Designing a nanobody against a bacterial PilZ domain-containing protein

Target, the PilZ domain-containing protein: MADSVDSMEKRRHQRRKVKITALLKMGIYLSGRGYAKDISLSGMCLVAPNLFKFIKQSQINDYLGAHIRIMFPSHALTVTGTLVRIDSAKGEGALAITNTSNDDAWQNICSG

Starting nanobody, numbered sequentially rather than by an antibody scheme: EVQLVESGGGLVQAGGSLRLSCVASGIIANLDAMAWYRQPPGNERDWVATIHNTITLYADSVKGRFTVSRDNAKNTLYLQMNSLEPEDTATYYCWDFTNPIWGQGTLVTVSS

A model of the two together, with the target as the first chain:
């Protein structure tokens, strides 16, 4: 039982390296362009320097937990989640996914 | 409920121009993050152009020839298509990333 649960969580968090162009929206005022560099069923890492590099170190904790919307033109897909990490020096952010506009499409993208 | 209605398609000679329109309607209609896709006969739907806030993106095959724009007062998304070639023949669809829905499409036929 415990091993089966651990195996399912492990697969849910397994990351696939990608480079998929993404548009980002965070709150009312913050929009950006970047790409997803890795994805899983539960999360993704985004590279968007024109958004994340301009968040001051003193502001990072204010953005953690923020709702973020990711739009993938190549797949006609919207994914929403919450920011869990910001690396302003690299212009990167990571999110935990809460919803997608098409769960089957997301699963297919994550599995390759 | 949001609805998208494309128009402006038709038969045009190579080298010609067309402007496509996509009228959005509904209580929650929003033109913030919109895109154009096209489906050539017998082929999959391909991304053409996206507009998000002040960001516009284009597929390489249409860059420099097509322009996406919007008129928020009219709830209308536009695609200006110049220097059309037979390979641009397709049914063109608009897409709303905020309310993930497809329109009915409008057929563009480019003759040589």

All structures and effects described here are computed predictions of the binding interface, not measurements.

1. The F97Q variant is a better binder than the reference, which for now is the starting design. Agree or disagree? Disagree; it is predicted to bind far worse. Phe97, in the binder's CDR3, lies against the target's Met71, Phe72, Pro73 and Ala76, and its backbone hydrogen-bonds to target Thr78. With glutamine, no reliable bound arrangement emerges. A flexible, polar side chain is probably a poor substitute for a flat ring on this hydrophobic patch.

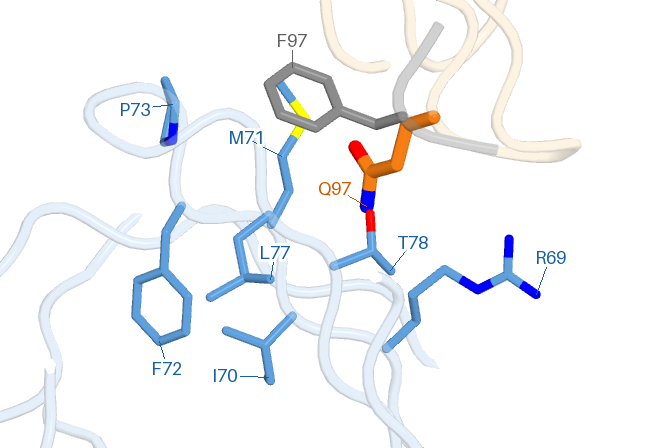
F97Q near target Met71, Phe72, Pro73 and Thr78, with the old side chain gray, the new one orange and target residues blue. Dashes in these pictures mark polar contacts in a single prediction; a bond that most other predictions lack is treated as absent in the text.

2. Are F97V and T98P together favourable or unfavourable for binding? Strongly unfavourable, in the prediction. In the reference, Phe97 covers the hydrophobic patch while its neighbour Thr98 only grazes target Arg69. The variant cannot be placed on the target with confidence. Valine may be too small to span the patch, and proline may distort CDR3, but the pairing leaves their effects entangled.

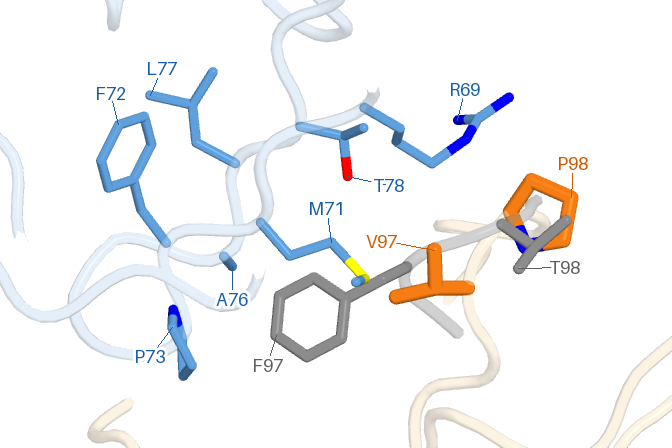
F97V and T98P near target Arg69, Met71, Phe72 and Pro73.

3. Is I55V with T98Q likely to harm binding? Yes, it is likely very harmful. Ile55, in the binder's CDR2, rests on target Leu23, Gly32 and Arg33, whereas valine, one carbon shorter, keeps no consistent contact. Gln98 brushes target Arg69 just as threonine does. The binder's His52 also loses its hydrogen bond to the target's Leu24 backbone and its packing on Ser31. The contacts point toward position 55, without isolating it.

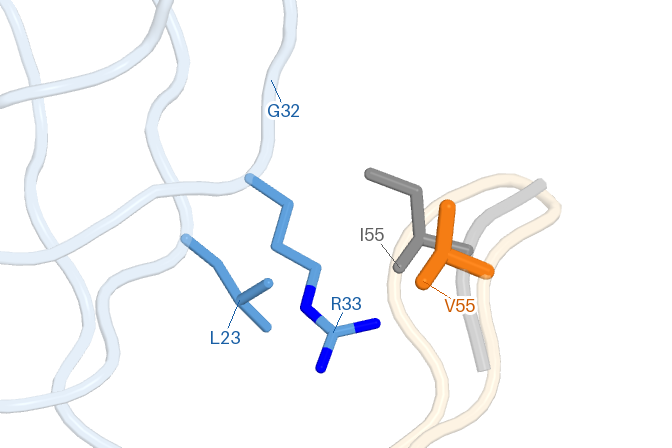
I55V near target Leu23, Gly32 and Arg33.

4. How is binding affected by N53D and P100T? Positively, according to the prediction, and this variant becomes the reference. In CDR2, Asn53 hardly reaches target Ser31, while aspartate settles against it. In CDR3, Thr100 lies on target Ser101 as proline did. The added negative charge may suit a surface that carries the target's Lys25, though neither replacement can be credited separately.

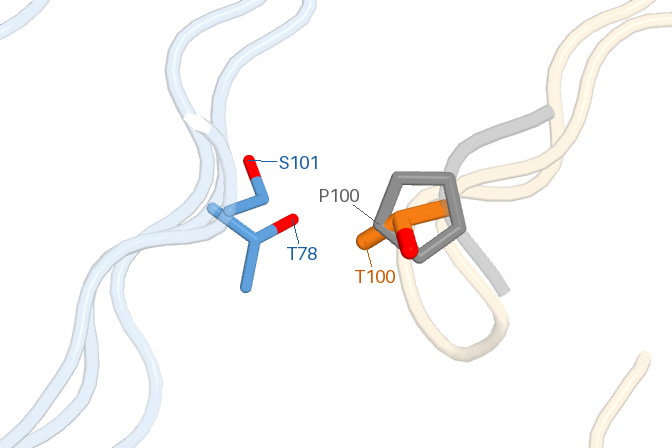
P100T near target Thr78 and Ser101.

5. With D32N, is binding tightened or loosened? Seemingly neither, in the model, so the reference stays. Asp32, in the binder's CDR1, packs against target Lys25 and forms a salt bridge with it; uncharged asparagine only skims Lys25 and Arg69. The binder's Ala33 also leaves target Met71. However, binder Asp53 now pairs with Lys25 and trades its packing on target Ser31 for a hydrogen bond, which may compensate.

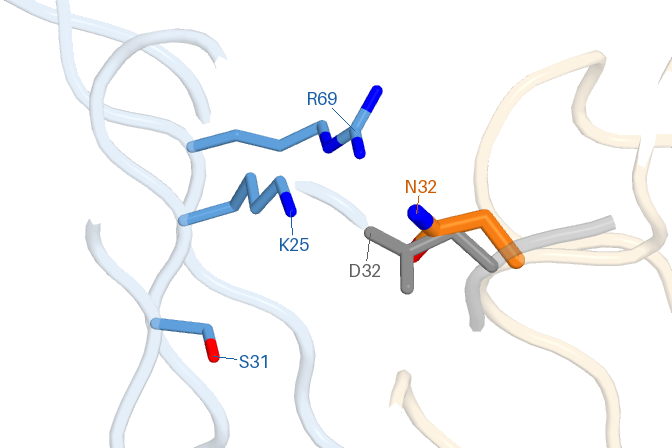
D32N near target Lys25, Ser31 and Arg69.

6. Combining I55V and T100S gives a better binder than the reference. Agree or disagree? Disagree; the predicted binding is far worse. Val55 again fails to hold the target's Leu23, Gly32 and Arg33, and Ser100, lacking threonine's methyl group, makes only faint contact with target Ser101. A new salt bridge from binder Asp32 to target Arg69 does not rescue the design. A second large loss involving valine suggests that isoleucine's reach matters, although another replacement again accompanies it.

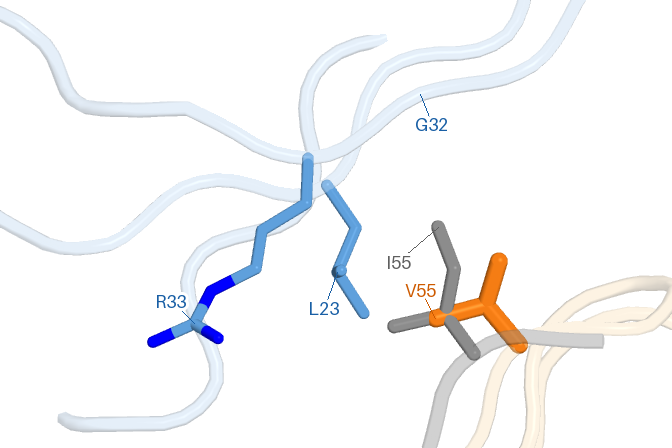
I55V beside target Leu23, Gly32 and Arg33.

7. Is D32Y favourable or unfavourable for binding? It is predicted to be unfavourable. Tyrosine still lies against target Lys25 and hydrogen-bonds to target Ser31, but cannot form aspartate's salt bridge. Since asparagine is tolerated, lost charge alone is an unlikely explanation. The bulky ring may disturb its neighbours: the binder's His52 no longer packs on either Lys25 or Ser31.

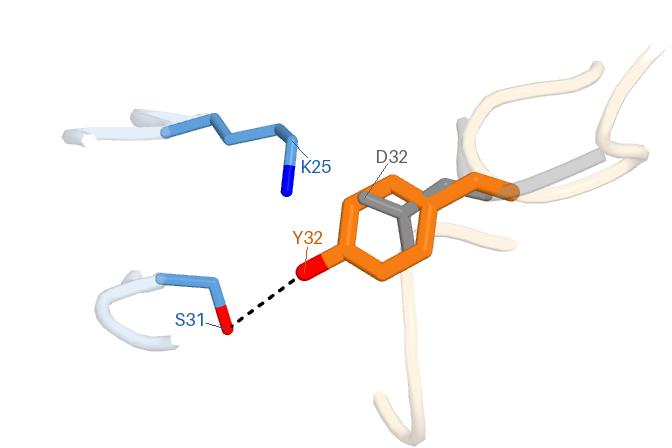
D32Y near target Lys25 and Ser31.

8. Is L57F likely to harm binding? Yes, it is likely harmful. Leu57, in the binder's CDR2, sits against target Leu23 and Arg33. Phenylalanine keeps these partners and reaches target Pro73 too, but binder Thr50 loses Pro73, and binder His52 loses the target's Lys25 and its hydrogen bond to Leu24. The larger ring appears to gain contact at the expense of the surrounding fit.

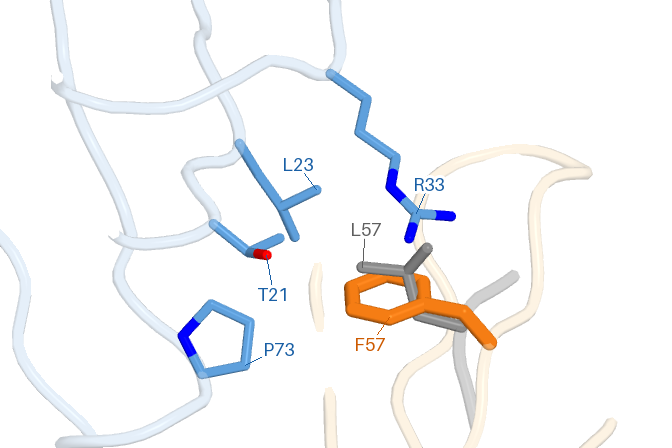
L57F near target Leu23, Arg33 and Pro73.

9. How is binding affected by D53Y and L57P? Very negatively, the prediction indicates. Tyr53 lies on target Lys25, where aspartate lay on Ser31, and the binder's Asp32 loses both its packing and its salt bridge with that lysine. Pro57 retains target Leu23 but gives up Arg33. Tyrosine may crowd out the charge pair, and proline may strain the binder's backbone; either could contribute.

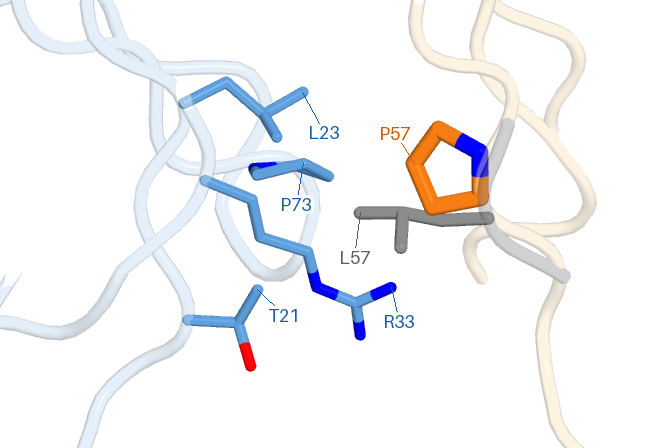
L57P near target Leu23, Arg33 and Pro73.

10. With L57I, is binding tightened or loosened? Neither, by the look of the model, and the reference is kept. Isoleucine meets target Leu23 and Arg33 just as leucine does, although the binder's Ile55 slips off Leu23. An aliphatic side chain of the same size seems to fill this place about equally well.

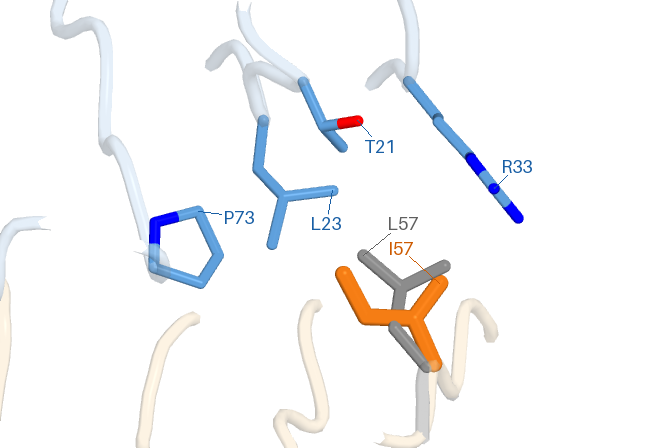
L57I near target Leu23 and Arg33.

11. The variant with F97W and T100P is a better binder than the reference. Agree or disagree? Disagree; it is expected to bind far worse. The reference has Phe97 on the patch around target Met71 and Pro73, and Thr100 on target Ser101, but the variant yields no dependable complex. Because the starting design accommodates Pro100, tryptophan is the likelier cause. Its larger ring system may not fit where phenylalanine does.

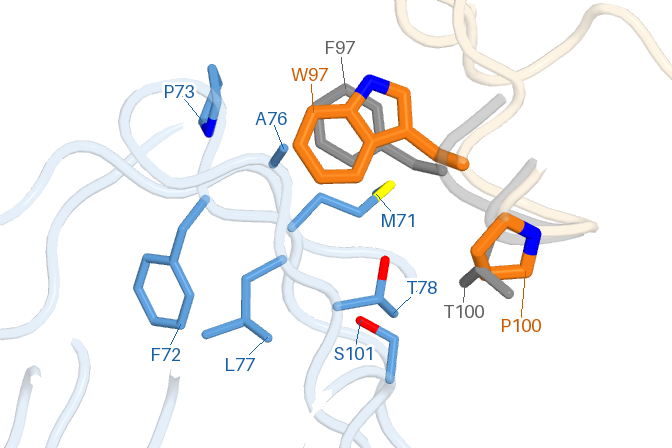
F97W and T100P near target Met71, Phe72, Pro73 and Ser101.

12. Is H52E favourable or unfavourable for binding? Unfavourable, as modelled. His52, in the binder's CDR2, nestles among target Leu23, Lys25, Ser31 and Met71 and hydrogen-bonds to the target's Leu24 backbone. Glutamate only brushes these residues, forming no salt bridge with Lys25. A carboxylate prefers water or polar partners, so it is probably ill suited to lying between the hydrophobic Leu23 and Met71.

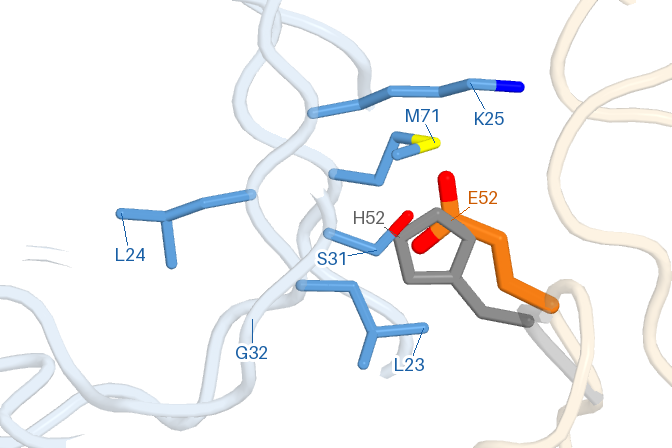
H52E near target Leu23, Leu24, Lys25, Ser31 and Met71.

13. Is L57Y likely to harm binding? Yes, the predicted harm is large. Tyrosine preserves leucine's packing on target Leu23 and Arg33 and adds a hydrogen bond to Arg33. As with phenylalanine, though, the binder's His52 loses its hold on target Leu24 and Lys25, suggesting that an aromatic ring here unsettles CDR2. The contacts do not explain why tyrosine fares worse than phenylalanine.

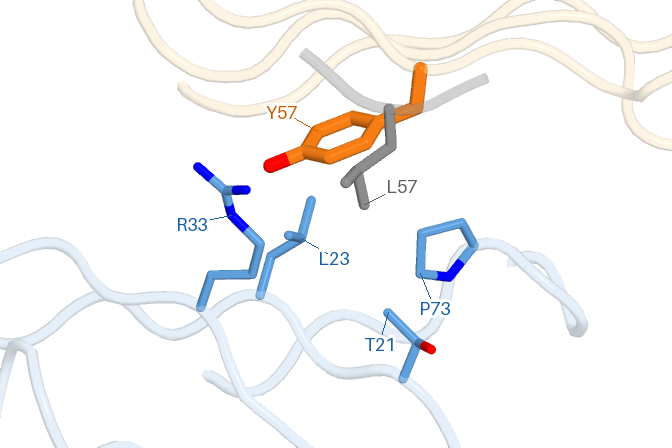
L57Y near target Leu23, Arg33 and Pro73.

14. How is binding affected by T98V and T100P? It isn't, really, in the prediction, so the reference stands. Val98 grazes target Arg69 as threonine does, and Pro100 keeps the contact with target Ser101. The binder's Asp32 loses its packing on target Lys25 at no evident cost. Tolerance of the restored proline hints that N53D drives the gain in trial 4, though T98V prevents a clean comparison.

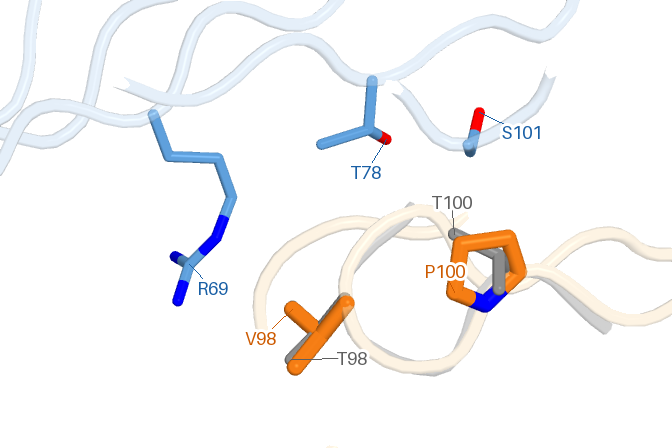
T98V and T100P near target Arg69, Thr78 and Ser101.

15. With W95R, is binding tightened or loosened? Greatly loosened, by the look of the prediction. Trp95, at the base of the binder's CDR3, rests on target Ala76, as do the binder's framework residues Tyr37 and Trp102. With arginine, no credible binding geometry is found. Placing a positive charge in this aromatic cluster probably disrupts the surface that receives Ala76.

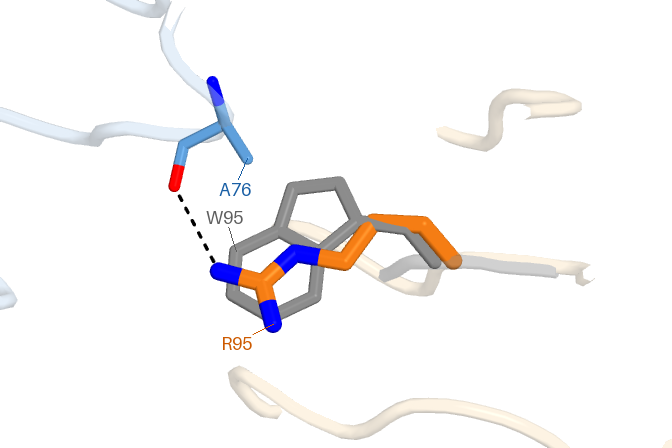
W95R near target Ala76.

16. The D32E variant is a better binder than the reference. Agree or disagree? Disagree; it is predicted to be about equal, and is not carried forward. Glutamate preserves aspartate's packing and salt bridge with target Lys25, whose flexible side chain can plausibly adjust to the extra length. The binder's Ala33 loses contact with target Met71, apparently without consequence.

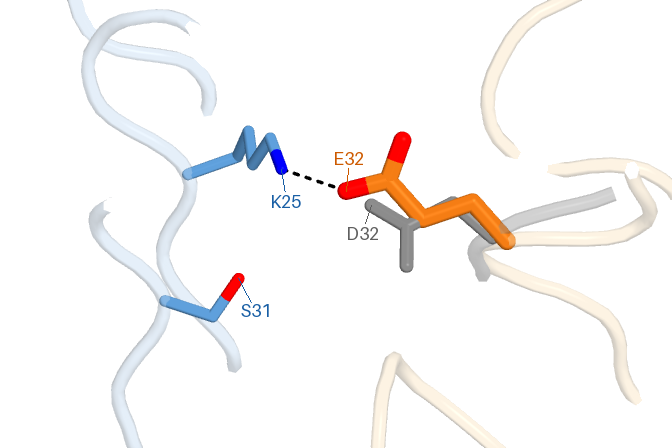
D32E near target Lys25 and Ser31.

17. Is A33W favourable or unfavourable for binding? Highly unfavourable, the model suggests. Ala33, in the binder's CDR1, sets its small methyl group against target Met71, while the tryptophan variant has no trustworthy placement on the target. Other variants shed the alanine contact harmlessly, so the likely problem is a lack of room for so large a side chain.

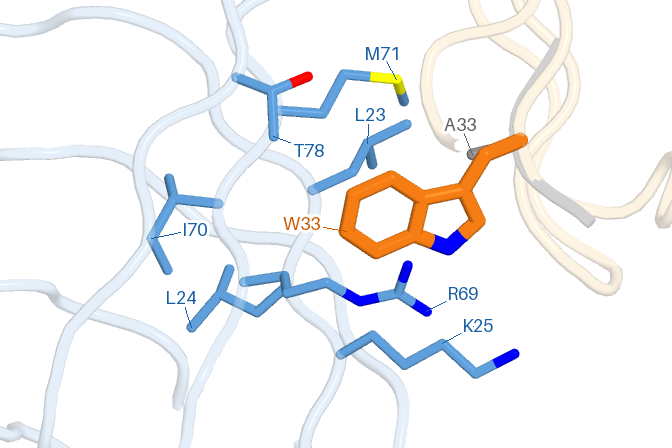
A33W near target Leu23, Lys25, Arg69 and Met71.

18. Is H52L likely to harm binding? No, it is likely beneficial, and this variant becomes the reference. Leucine keeps histidine's packing on target Leu23, Ser31 and Met71, while giving up Lys25 and the hydrogen bond to Leu24. Nearby, binder Asp53 gains a salt bridge to target Lys25 and a hydrogen bond to Ser31, and binder Asp32 gains a salt bridge to target Arg69. Leucine probably suits its hydrophobic neighbours better and leaves Lys25 accessible to the aspartates. Histidine's hydrogen bond appears dispensable.

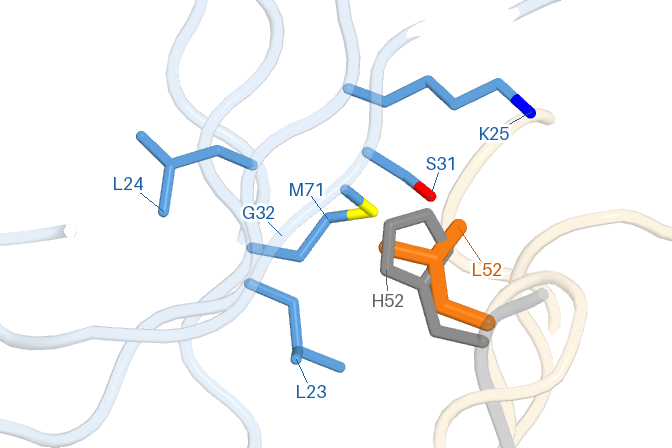
H52L near target Leu23, Lys25, Ser31 and Met71.

19. How is binding affected by I55E and T98W? Negatively, and by a large predicted margin. In the present reference, Ile55 packs on target Ser31 and Gly32, and Thr98 hydrogen-bonds to target Arg69. Glu55 abandons that packing and merely skims target Arg33. Trp98 spreads over target Lys25, Arg69 and Met71, but binder Asp32 loses its salt bridge to Arg69, and binder Phe97 loses target Phe72 and Leu77. Lost packing at 55 and crowding at 98 are both plausible causes.

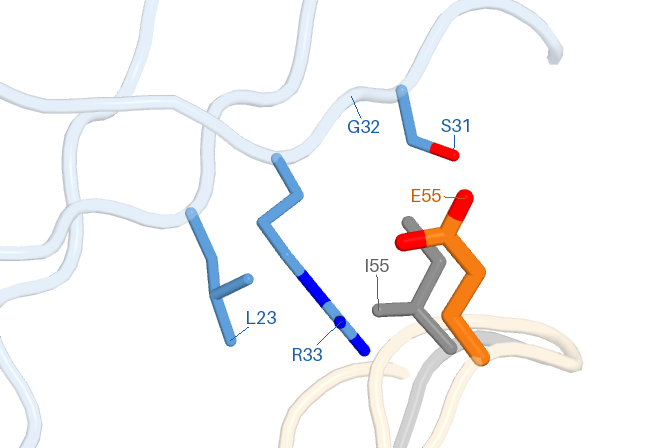
I55E near target Ser31, Gly32 and Arg33.

The best design overall comes from trial 18 and carries H52L, N53D and P100T. It is predicted to bind far better than the starting nanobody, with a confidently modelled interface.

Its sequence: EVQLVESGGGLVQAGGSLRLSCVASGIIANLDAMAWYRQPPGNERDWVATILDTITLYADSVKGRFTVSRDNAKNTLYLQMNSLEPEDTATYYCWDFTNTIWGQGTLVTVSS

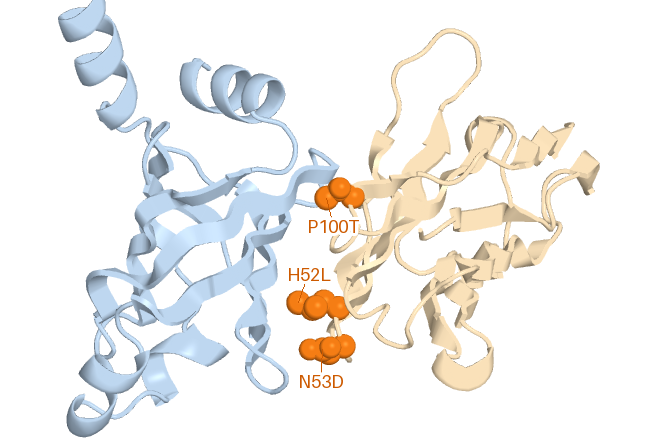
The whole final complex, with the target pale blue, the binder pale orange and side chains that differ from the start as orange spheres.

For this target, the predictions favour closely fitted hydrophobic packing with acidic residues alongside. The binder's Phe97 covers target Met71, Phe72, Pro73, Ala76 and Leu77, and every variant replacing it fares far worse. Trp95 is best kept on target Ala76. The binder's Tyr37, Trp47, Thr50 and Trp102 complete the surface around target Pro73 and Ala76, although none is tested by replacement.

In the binder's CDR2, the predictions prefer medium-sized aliphatic side chains: leucine at 52 against target Leu23 and Met71, and leucine or isoleucine at 57 against target Leu23 and Arg33. Isoleucine looks the safest choice at 55, though its alternatives appear only in paired replacements. The binder's Asp32 and Asp53 complement target Lys25, with Asp32 also reaching Arg69. Position 32 tolerates glutamate or asparagine in the His52 background, and position 100 seems to accept threonine or proline.

The predictions argue against large rings at binder positions 32, 33 and 57, glutamate at 52 and arginine at 95. An added contact or hydrogen bond is no assurance of better predicted binding when the neighbouring residues lose their fit.